# Nanobody mutations against a staphylococcal YokE-like PH domain protein

Target, a YokE-like PH domain-containing protein from Staphylococcus: MNNPSSTKLISTYASMKFIQAQIIPGILTLYNDKITFKANGILENHEIKSLFSFEEIQNVKFGLSLTPFRLTIVESDGEPWIFDQVPRKDGKKFAELYNVLTSH

Starting nanobody (numbered sequentially along the chain): QVQLQESGGGLVQAGGSLRLSCAASGRNFIAVIMGWYRQAPGKERELVATINRLGRTEYADSVRGRFTIARDNAKNTVYLQMNSLNPEDTAVYYCNANALRVSDYEVYAYWGQGTQVTVSS

This is the structural model for those sequences.
């Protein structure tokens, strides 16, 4: 019995950088207890990382990239998940709200 | 708006225990930090304990080891277990929440009306 009531806060367009320079466009959504990624138009030919519970997240970073802007979700083991082409305003607010929710 | 309702106060003998509860209610809010403050007659309101969403706690030195704060995020409720009470713990205890309002993404402080705790010797 998981997730009886998660509250959605913000969604943003994001392109996940995947294996072999593959880029997967989709929507990142911040909830009060998790982050989700829903790939646009992707058929179920691959397993796509779609859920980051807050317990698995070490940090969320927002910054510049060659395909700006970048959100990086760093998991507790240090593994980075990189999302590019995030609109500046959305990405900045996403990271700020994450820090408020996690008291950091 | 967020409303806080305390319960569990009362009269207790020195050495006794009490458990306070405080439920936060309202629409479209997330309680980020919840806590307890107290105010004895003629004194300033002082922090007793706080707890964040991840369960990290802070305690005033005067209560450390005797009081335990806990929260149930699903119920938006915070608890204060008060053990080994002494007359110096006599005060009105106020619930506090710093809550994110989803509509504007701003954090606001909310306070309960208080519950009296009286410790007799």
């Amino acid at each position: 019995m998981n997730n009886p009531s998660s509250t959605k806060l913000i969604s943003t367009y994001a392109s996940m950088k995947f294996i072999q320079a593959q880029i997967i466009p989709g929507i990142l959504t911040l909830y009060n207890d998790k982050i989700t990624f829903k790939a646009n138009g992707i058929l179920e030919n691959h397993e796509i990382k779609s859920l980051f519970s807050f317990e698995e997240i070490q940090n969320v970073k927002f910054g510049l990239s060659l395909t700006p802007f970048r959100l990086t979700i760093v998991e507790s083991d240090g593994e980075p998940w990189i999302f590019d082409q995030v609109p500046r305003k959305d990405g900045k607010k996403f990271a700020e709200l994450y820090n408020v929710l996690t008291s950091h | 708006q967020v409303q806080l309702q305390e319960s569990g106060g009362g009269l207790v003998q020195a050495g006794g225990s009490l458990r306070l509860s405080c439920a936060a209610s309202g629409r479209n809010f997330i309680a980020v930090i919840m806590g307890w403050y107290r105010q004895a007659p003629g004194k300033e309101r002082e922090l007793v304990a706080t707890i964040n969403r991840l369960g990290r706690t802070e305690y005033a030195d005067s209560v450390r080891g005797r009081f335990t704060i806990a929260r149930d995020n699903a119920k938006n409720t915070v608890y204060l277990q008060m053990n080994s009470l002494n007359p110096e713990d006599t005060a009105v205890y106020y619930c506090n929440a710093n809550a994110l309002r989803v509509s504007d993404y701003e954090v606001y402080a909310y306070w309960g009306q208080g519950t009296q705790v009286t410790v007799s010797s």

Every structure here is computed, and every statement about binding is drawn from those models rather than from measurement.

## p.Asn52Arg, p.Val102Lys and p.Tyr105His

What happens when CDR2 takes p.Asn52Arg and CDR3 takes p.Val102Lys and p.Tyr105His?

Prediction: Together they are predicted to diminish binding. Originally, Asn52 grazes target Ser103 and Val102 rests on target Leu9, while Tyr105 hydrogen-bonds to the Leu9 backbone and lies against the target's Lys93 and Leu97. The mutant cannot be placed reliably, and no one mutation can be blamed. The starting nanobody remains the working design.

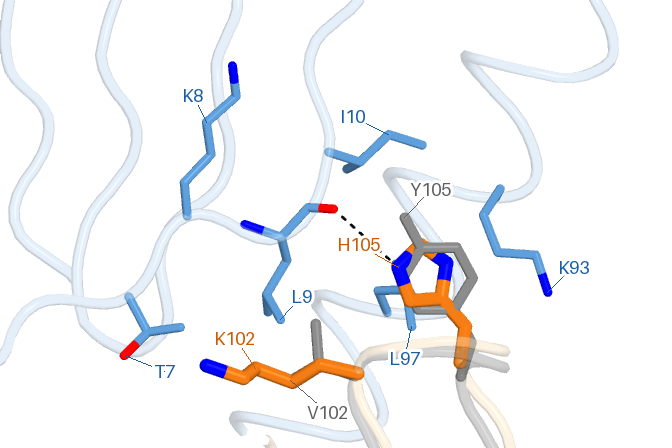
Mutations p.Tyr105His and p.Val102Lys near target Leu9, Lys93 and Leu97, with old side chains gray, new ones orange and target residues blue. The close-ups each come from a single predicted structure, whose polar contacts are dashed; a bond that most other predictions lack is treated as absent in the text.

## p.Arg53Ala

How does p.Arg53Ala, in CDR2, fare?

Prediction: Predicted affinity decreases. Arg53 hydrogen-bonds to the backbone of target Asn32 and leans on both that residue and target Leu101. Alanine is probably too short to cover this surface, and the mutant has no dependable pose. Arg53 stays.

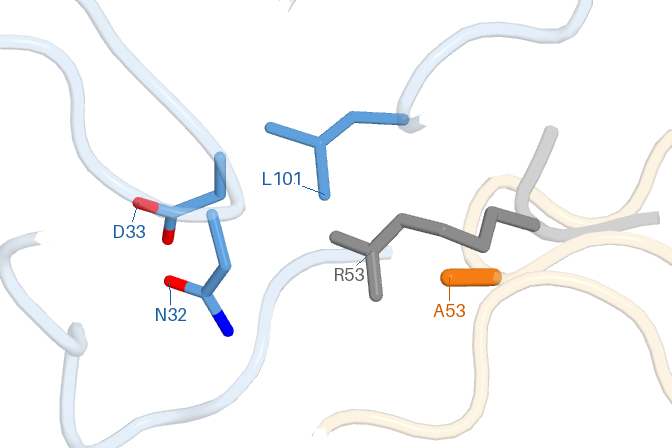
Mutation p.Arg53Ala beside target Asn32, Asp33 and Leu101.

## p.Ile30Gln

What does p.Ile30Gln do in CDR1?

Prediction: It is predicted to diminish binding. Ile30 nestles among the target's Thr7, Leu9, Asn32 and Leu101, whereas the glutamine mutant finds no clear placement. A longer, polar side chain may suit this partly hydrophobic site poorly, and Ile30 is retained.

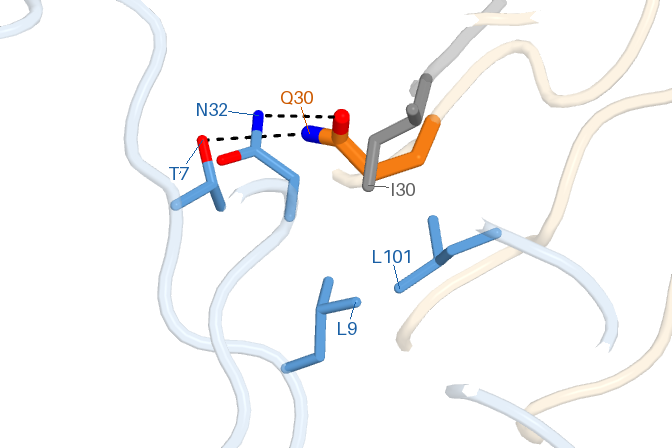
Mutation p.Ile30Gln among target Thr7, Leu9, Asn32 and Leu101.

## p.Ile30His

And what about p.Ile30His at the same position?

Prediction: Predicted affinity decreases, and the pose is again uncertain. Histidine puts a rigid, polar ring where isoleucine meets the target's Leu9 and Leu101, so both shape and polarity could be at fault. The working design is unchanged.

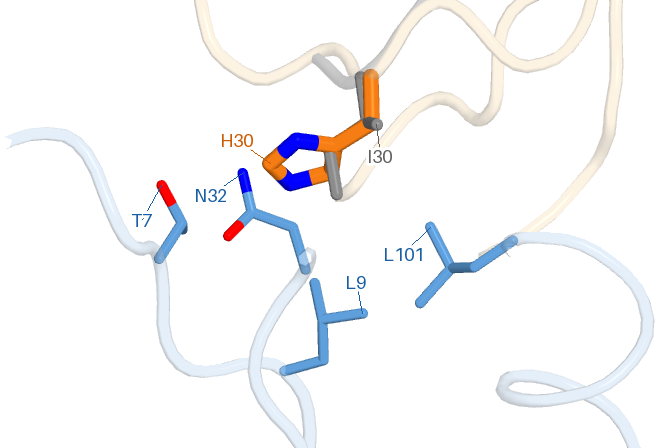
Mutation p.Ile30His with target Thr7, Leu9, Asn32 and Leu101.

## p.Asn52Tyr, p.Leu100Phe and p.Tyr105Met

How does p.Asn52Tyr in CDR2 combine with p.Leu100Phe and p.Tyr105Met in CDR3?

Prediction: The combination is predicted to diminish binding and is dropped. Binder Leu100 normally sits against the target's Leu9 and Leu97. Phenylalanine adds bulk there, methionine cannot reproduce the hydrogen bond of Tyr105, and tyrosine enlarges position 52 near target Ser103. Any of these could explain why no convincing pose emerges.

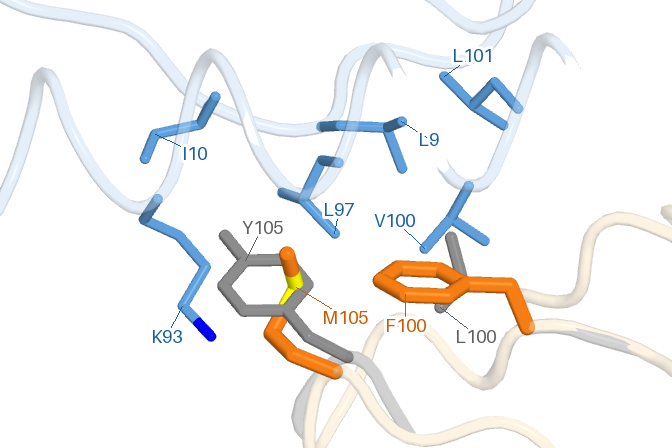
Mutations p.Tyr105Met and p.Leu100Phe, overlaid on the earlier design's pose, near target Leu9, Lys93 and Leu97.

## p.Ile30Val

What is the effect of p.Ile30Val, which shortens this CDR1 side chain by one carbon?

Prediction: Predicted affinity increases. Val30 still meets the target's Thr7, Asn32 and Leu101, though no longer Leu9. Binder Val102 also leaves Leu9, while Arg53 gains a hydrogen bond to the backbone of target Leu101. A smaller side chain that stays nonpolar may let the loops settle more comfortably. This mutant becomes the working design.

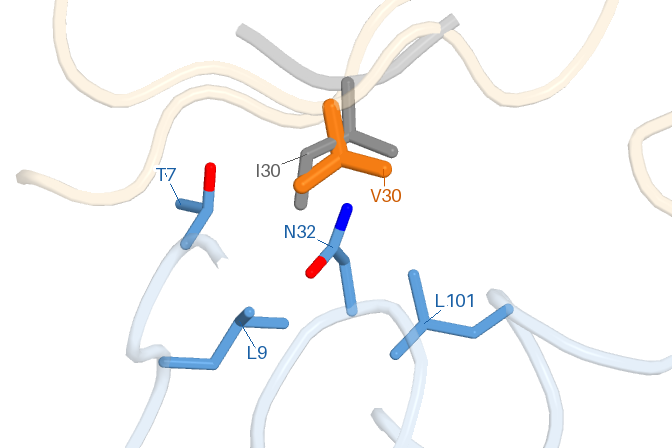
Mutation p.Ile30Val among target Thr7, Leu9, Asn32 and Leu101.

## p.Arg53Leu

How does CDR2 respond to p.Arg53Leu?

Prediction: The mutation is predicted to boost binding and is carried forward. Arginine's hydrogen bonds to the backbones of target Asn32 and Leu101 disappear, along with its packing against Asn32. Leucine keeps the contact with Leu101, which binder Val32 now reaches too. Set beside the alanine result, this suggests that enough nonpolar surface matters more here than hydrogen bonding.

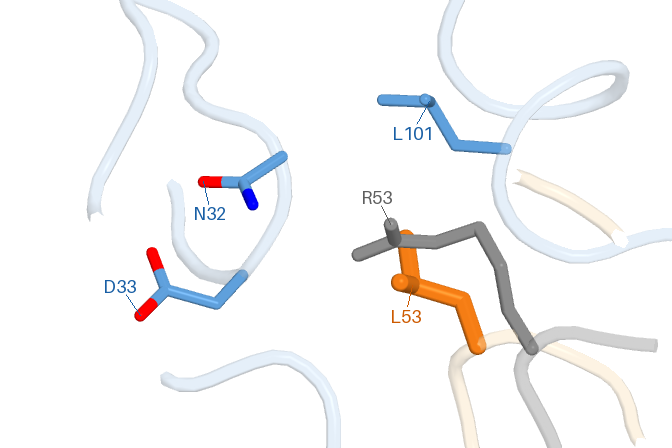
Mutation p.Arg53Leu beside target Asn32, Asp33 and Leu101.

## p.Val107Thr

What follows from p.Val107Thr in CDR3?

Prediction: Predicted affinity is essentially unchanged. Valine and threonine have similar shapes, and each only brushes target Val100, so the new hydroxyl probably has little to gain or disturb. The working design keeps Val107.

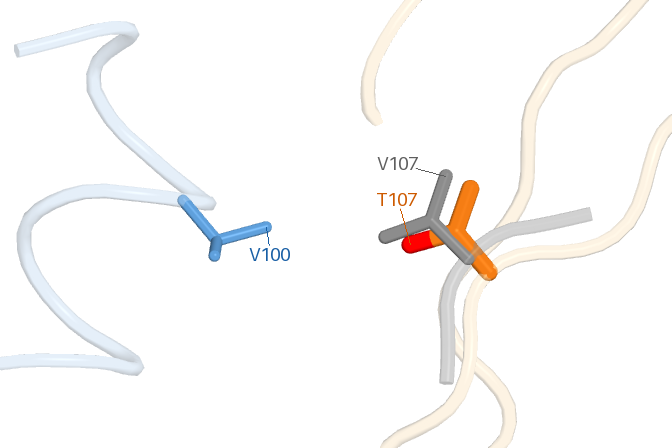
Mutation p.Val107Thr next to target Val100.

## p.Val102Glu

What happens when p.Val102Glu places a negative charge in CDR3?

Prediction: Predicted affinity decreases sharply. In the working design, Val102 only skims the target's Thr7 and Lys8. Glutamate might seem a natural partner for that lysine, yet the mutant has no trustworthy pose. Such light contacts do not explain so large a loss. Val102 stays.

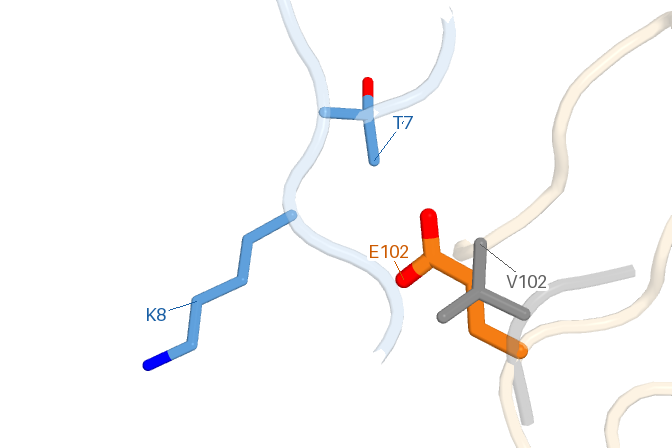
Mutation p.Val102Glu near target Thr7 and Lys8.

## p.Leu53Phe

How does an aromatic ring in CDR2, from p.Leu53Phe, compare?

Prediction: It is predicted to diminish binding greatly. Leu53 lies against target Leu101, but with phenylalanine the complex cannot be modelled with confidence. Hydrophobicity alone seems insufficient: alanine may be too small and the ring too broad and rigid, while leucine and flexible arginine both fit. Leu53 is kept.

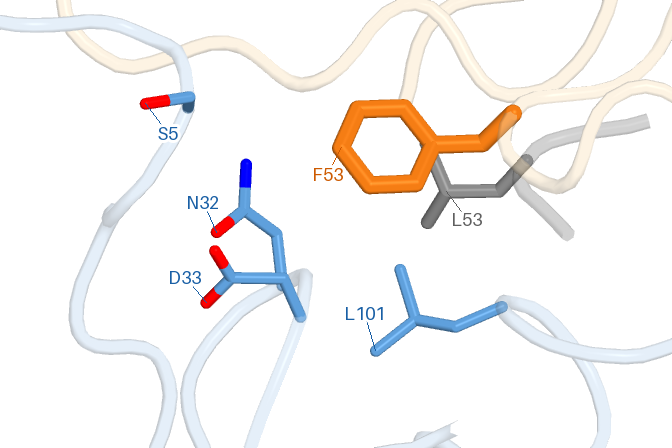
Mutation p.Leu53Phe with target Ser5, Asn32, Asp33 and Leu101.

## p.Val30Thr, p.Leu100Lys and p.Val107Leu

What comes of p.Val30Thr in CDR1 together with p.Leu100Lys and p.Val107Leu in CDR3?

Prediction: Predicted affinity decreases steeply, and the mutant is set aside without a reliable pose. Threonine adds polarity where Val30 meets target Leu101, and leucine enlarges a position that just grazes target Val100. Lysine brings charge toward the target's Leu9 and Leu97, a plausible problem that this mutant does not isolate.

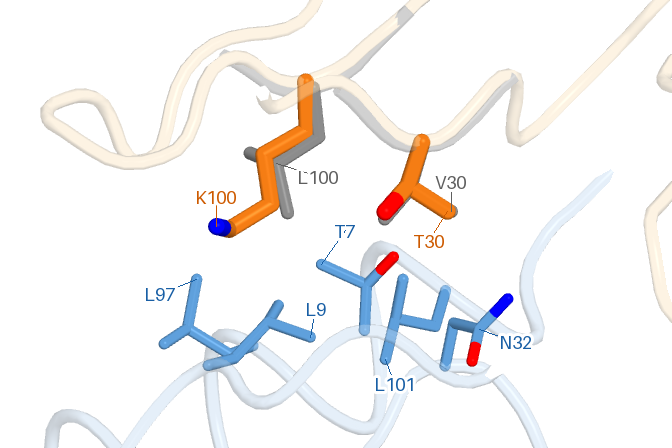
Mutations p.Leu100Lys and p.Val30Thr, overlaid on the earlier design's pose, near target Leu9, Asn32, Leu97 and Leu101.

## p.Leu54Tyr, p.Glu58Arg and p.Leu100Gly

How do p.Leu54Tyr and p.Glu58Arg in CDR2 fare alongside p.Leu100Gly in CDR3?

Prediction: The set is predicted to diminish binding severely and is not adopted. Binder Leu54 rests on the target's Phe54 and Thr102, while Glu58 has no lasting contact. Tyrosine could crowd the first site, and glycine removes the side chain that covers target Leu9 and Leu97. The mutant's placement is unresolved, as is each mutation's share of the loss.

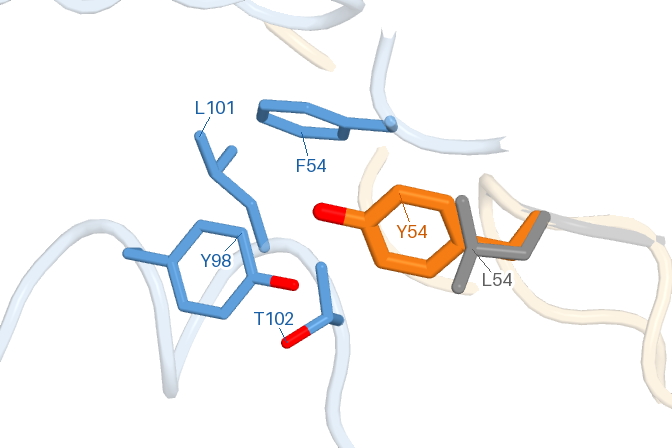
Mutation p.Leu54Tyr, overlaid on the earlier design's pose, near target Phe54, Tyr98, Leu101 and Thr102.

## p.Arg56Thr

What does p.Arg56Thr do in CDR2?

Prediction: It is predicted to leave binding about the same. Arg56 lies against target His104, and threonine gives up that contact. Meanwhile binder Asn52 gains a hydrogen bond to target Ser103, perhaps offsetting the loss. The working design retains Arg56.

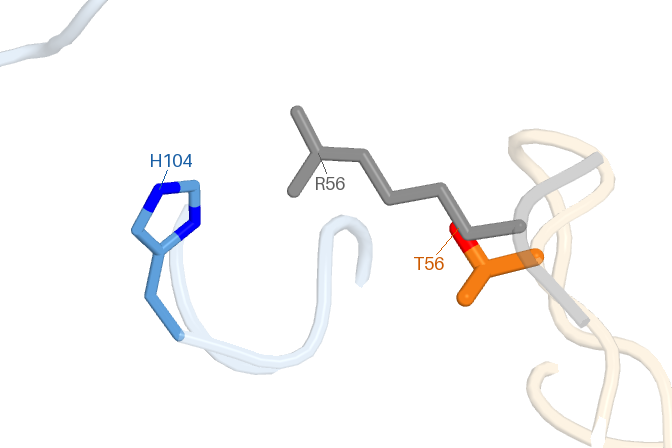
Mutation p.Arg56Thr beside target His104.

## p.Leu100Thr

What is the result of p.Leu100Thr alone in CDR3?

Prediction: Predicted affinity decreases by a wide margin, and no firm pose remains. Threonine is shorter and more polar than leucine, so it probably cannot span the target's Leu9 and Leu97. This single mutation shows the position to be sensitive in its own right, and Leu100 stays.

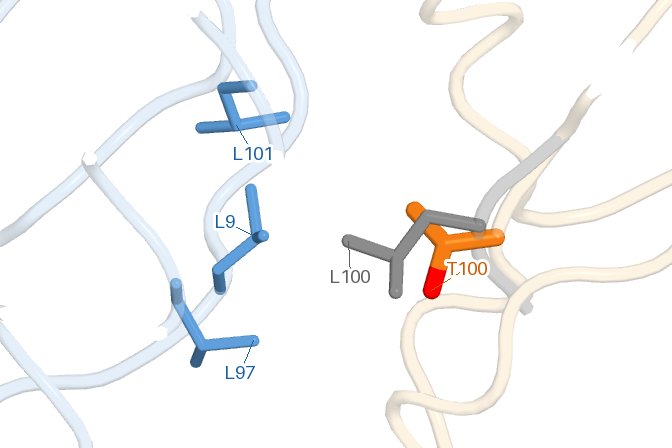
Mutation p.Leu100Thr, overlaid on the earlier design's pose, with target Leu9, Leu97 and Leu101.

## p.Leu54Gly

What happens when p.Leu54Gly removes a CDR2 side chain?

Prediction: The mutation is predicted to diminish binding. Leucine's contacts with target Phe54 and Thr102 vanish, and binder Val32 also loses touch with target Val100 and Leu101. Leu54 may therefore steady the neighboring interface as well as its own patch. It remains in the working design.

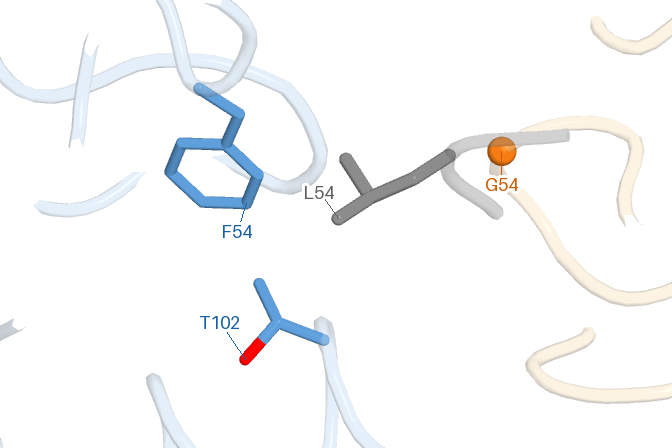
Mutation p.Leu54Gly near target Phe54 and Thr102.

## p.Glu58Lys

How does reversing a CDR2 charge with p.Glu58Lys play out?

Prediction: Predicted affinity increases. Glu58 has no persistent partner, whereas Lys58 lies against target His104, the end of the modelled chain. Lysine's long side chain may supply the reach, and its positive charge may suit the terminal carboxylate. The mutant becomes the working design.

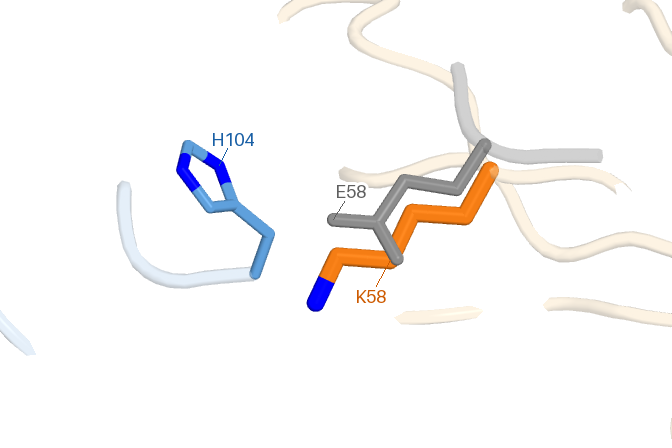
Mutation p.Glu58Lys beside target His104.

## p.Leu54Phe, p.Arg56Tyr and p.Leu100Val

What do p.Leu54Phe and p.Arg56Tyr in CDR2 do when joined by p.Leu100Val in CDR3?

Prediction: They are predicted to diminish binding substantially, leaving the working design as it is. Rings replace the side chains that meet target Phe54, Thr102 and His104, and valine shortens the reach toward target Leu9 and Leu97. The pose is uncertain. The loss fits the sensitivity of binder position 100, but the rings could also contribute.

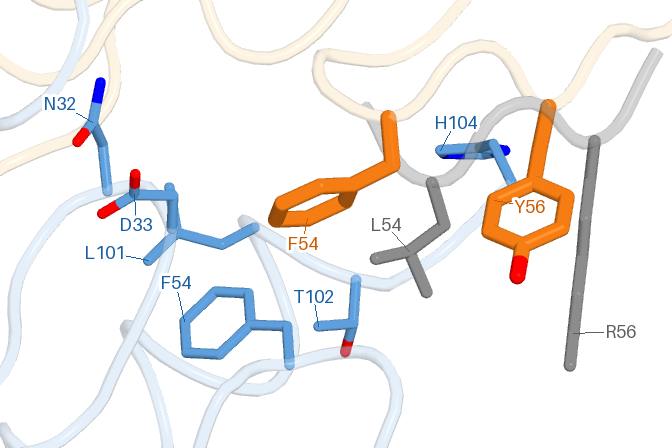
Mutations p.Leu54Phe and p.Arg56Tyr near target Phe54, Thr102 and His104.

## p.Arg56Ser, p.Arg101Ile and p.Val107Thr

How does p.Arg56Ser in CDR2 combine with p.Arg101Ile and p.Val107Thr in CDR3?

Prediction: Predicted affinity increases, and all three mutations are carried forward. Where Arg56 simply rests on target His104, Ser56 hydrogen-bonds to it through both backbone and side chain. Binder Lys58 also gains a hydrogen bond to the His104 backbone. Neither arginine nor isoleucine at binder position 101 holds a contact, and Thr107 still only brushes target Val100. The new bonds suggest a role for serine, but no mutant tests it alone.

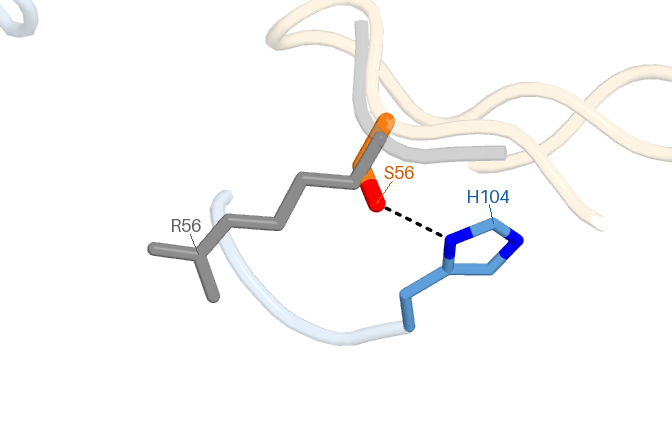
Mutation p.Arg56Ser beside target His104.

## The resulting nanobody

The best design overall carries p.Ile30Val, p.Arg53Leu, p.Arg56Ser, p.Glu58Lys, p.Arg101Ile and p.Val107Thr. Its predicted affinity is far higher than that of the starting nanobody, although its interface is modelled with only moderate confidence.

Final sequence: QVQLQESGGGLVQAGGSLRLSCAASGRNFVAVIMGWYRQAPGKERELVATINLLGSTKYADSVRGRFTIARDNAKNTVYLQMNSLNPEDTAVYYCNANALIVSDYETYAYWGQGTQVTVSS

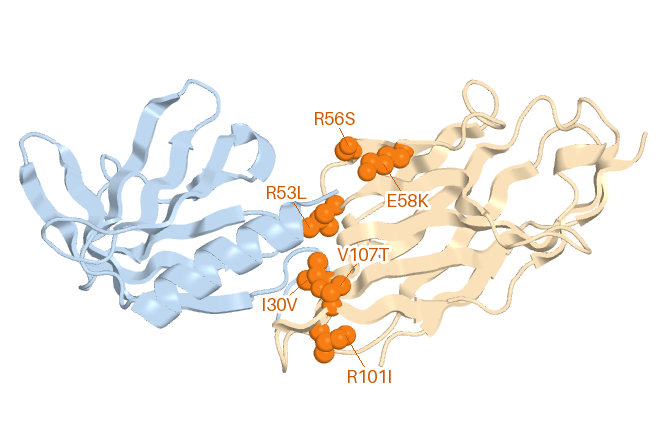
The whole final complex, with the target pale blue, the binder pale orange and side chains that differ from the start as orange spheres.

## What this target wants from a binder

The predictions favor well-fitted aliphatic side chains against the target's helical Leu97, Val100 and Leu101 and the nearby strand residue Leu9. Binder Leu100 spans Leu9 and Leu97, and every mutant replacing it has lower predicted affinity, though only threonine is tested alone. Binder Tyr105 covers the same residues and target Lys93, and hydrogen-bonds to the Leu9 backbone.

Around target Leu101, the models prefer a compact valine at binder position 30 and leucine at 53, both of which also touch target Asn32 in the final complex. Binder Val32 covers target Val100 and Leu101, while Leu54 supplies a nonpolar contact with target Phe54 and Thr102.

At the end of the target chain, the predictions favor hydrogen-bonding partners. Binder Thr50, Ser56 and Lys58 bond to His104, Ile33 and Asn52 rest against it, and Asn52 bonds to the Ser103 backbone. If this sequence is one domain of a longer protein, that region may look different in the whole molecule.

The predictions argue against glutamine or histidine at binder position 30, alanine or phenylalanine at 53, glycine at 54, threonine at 100 and glutamate at 102. The last of these shows that even a lightly contacting position may tolerate change poorly.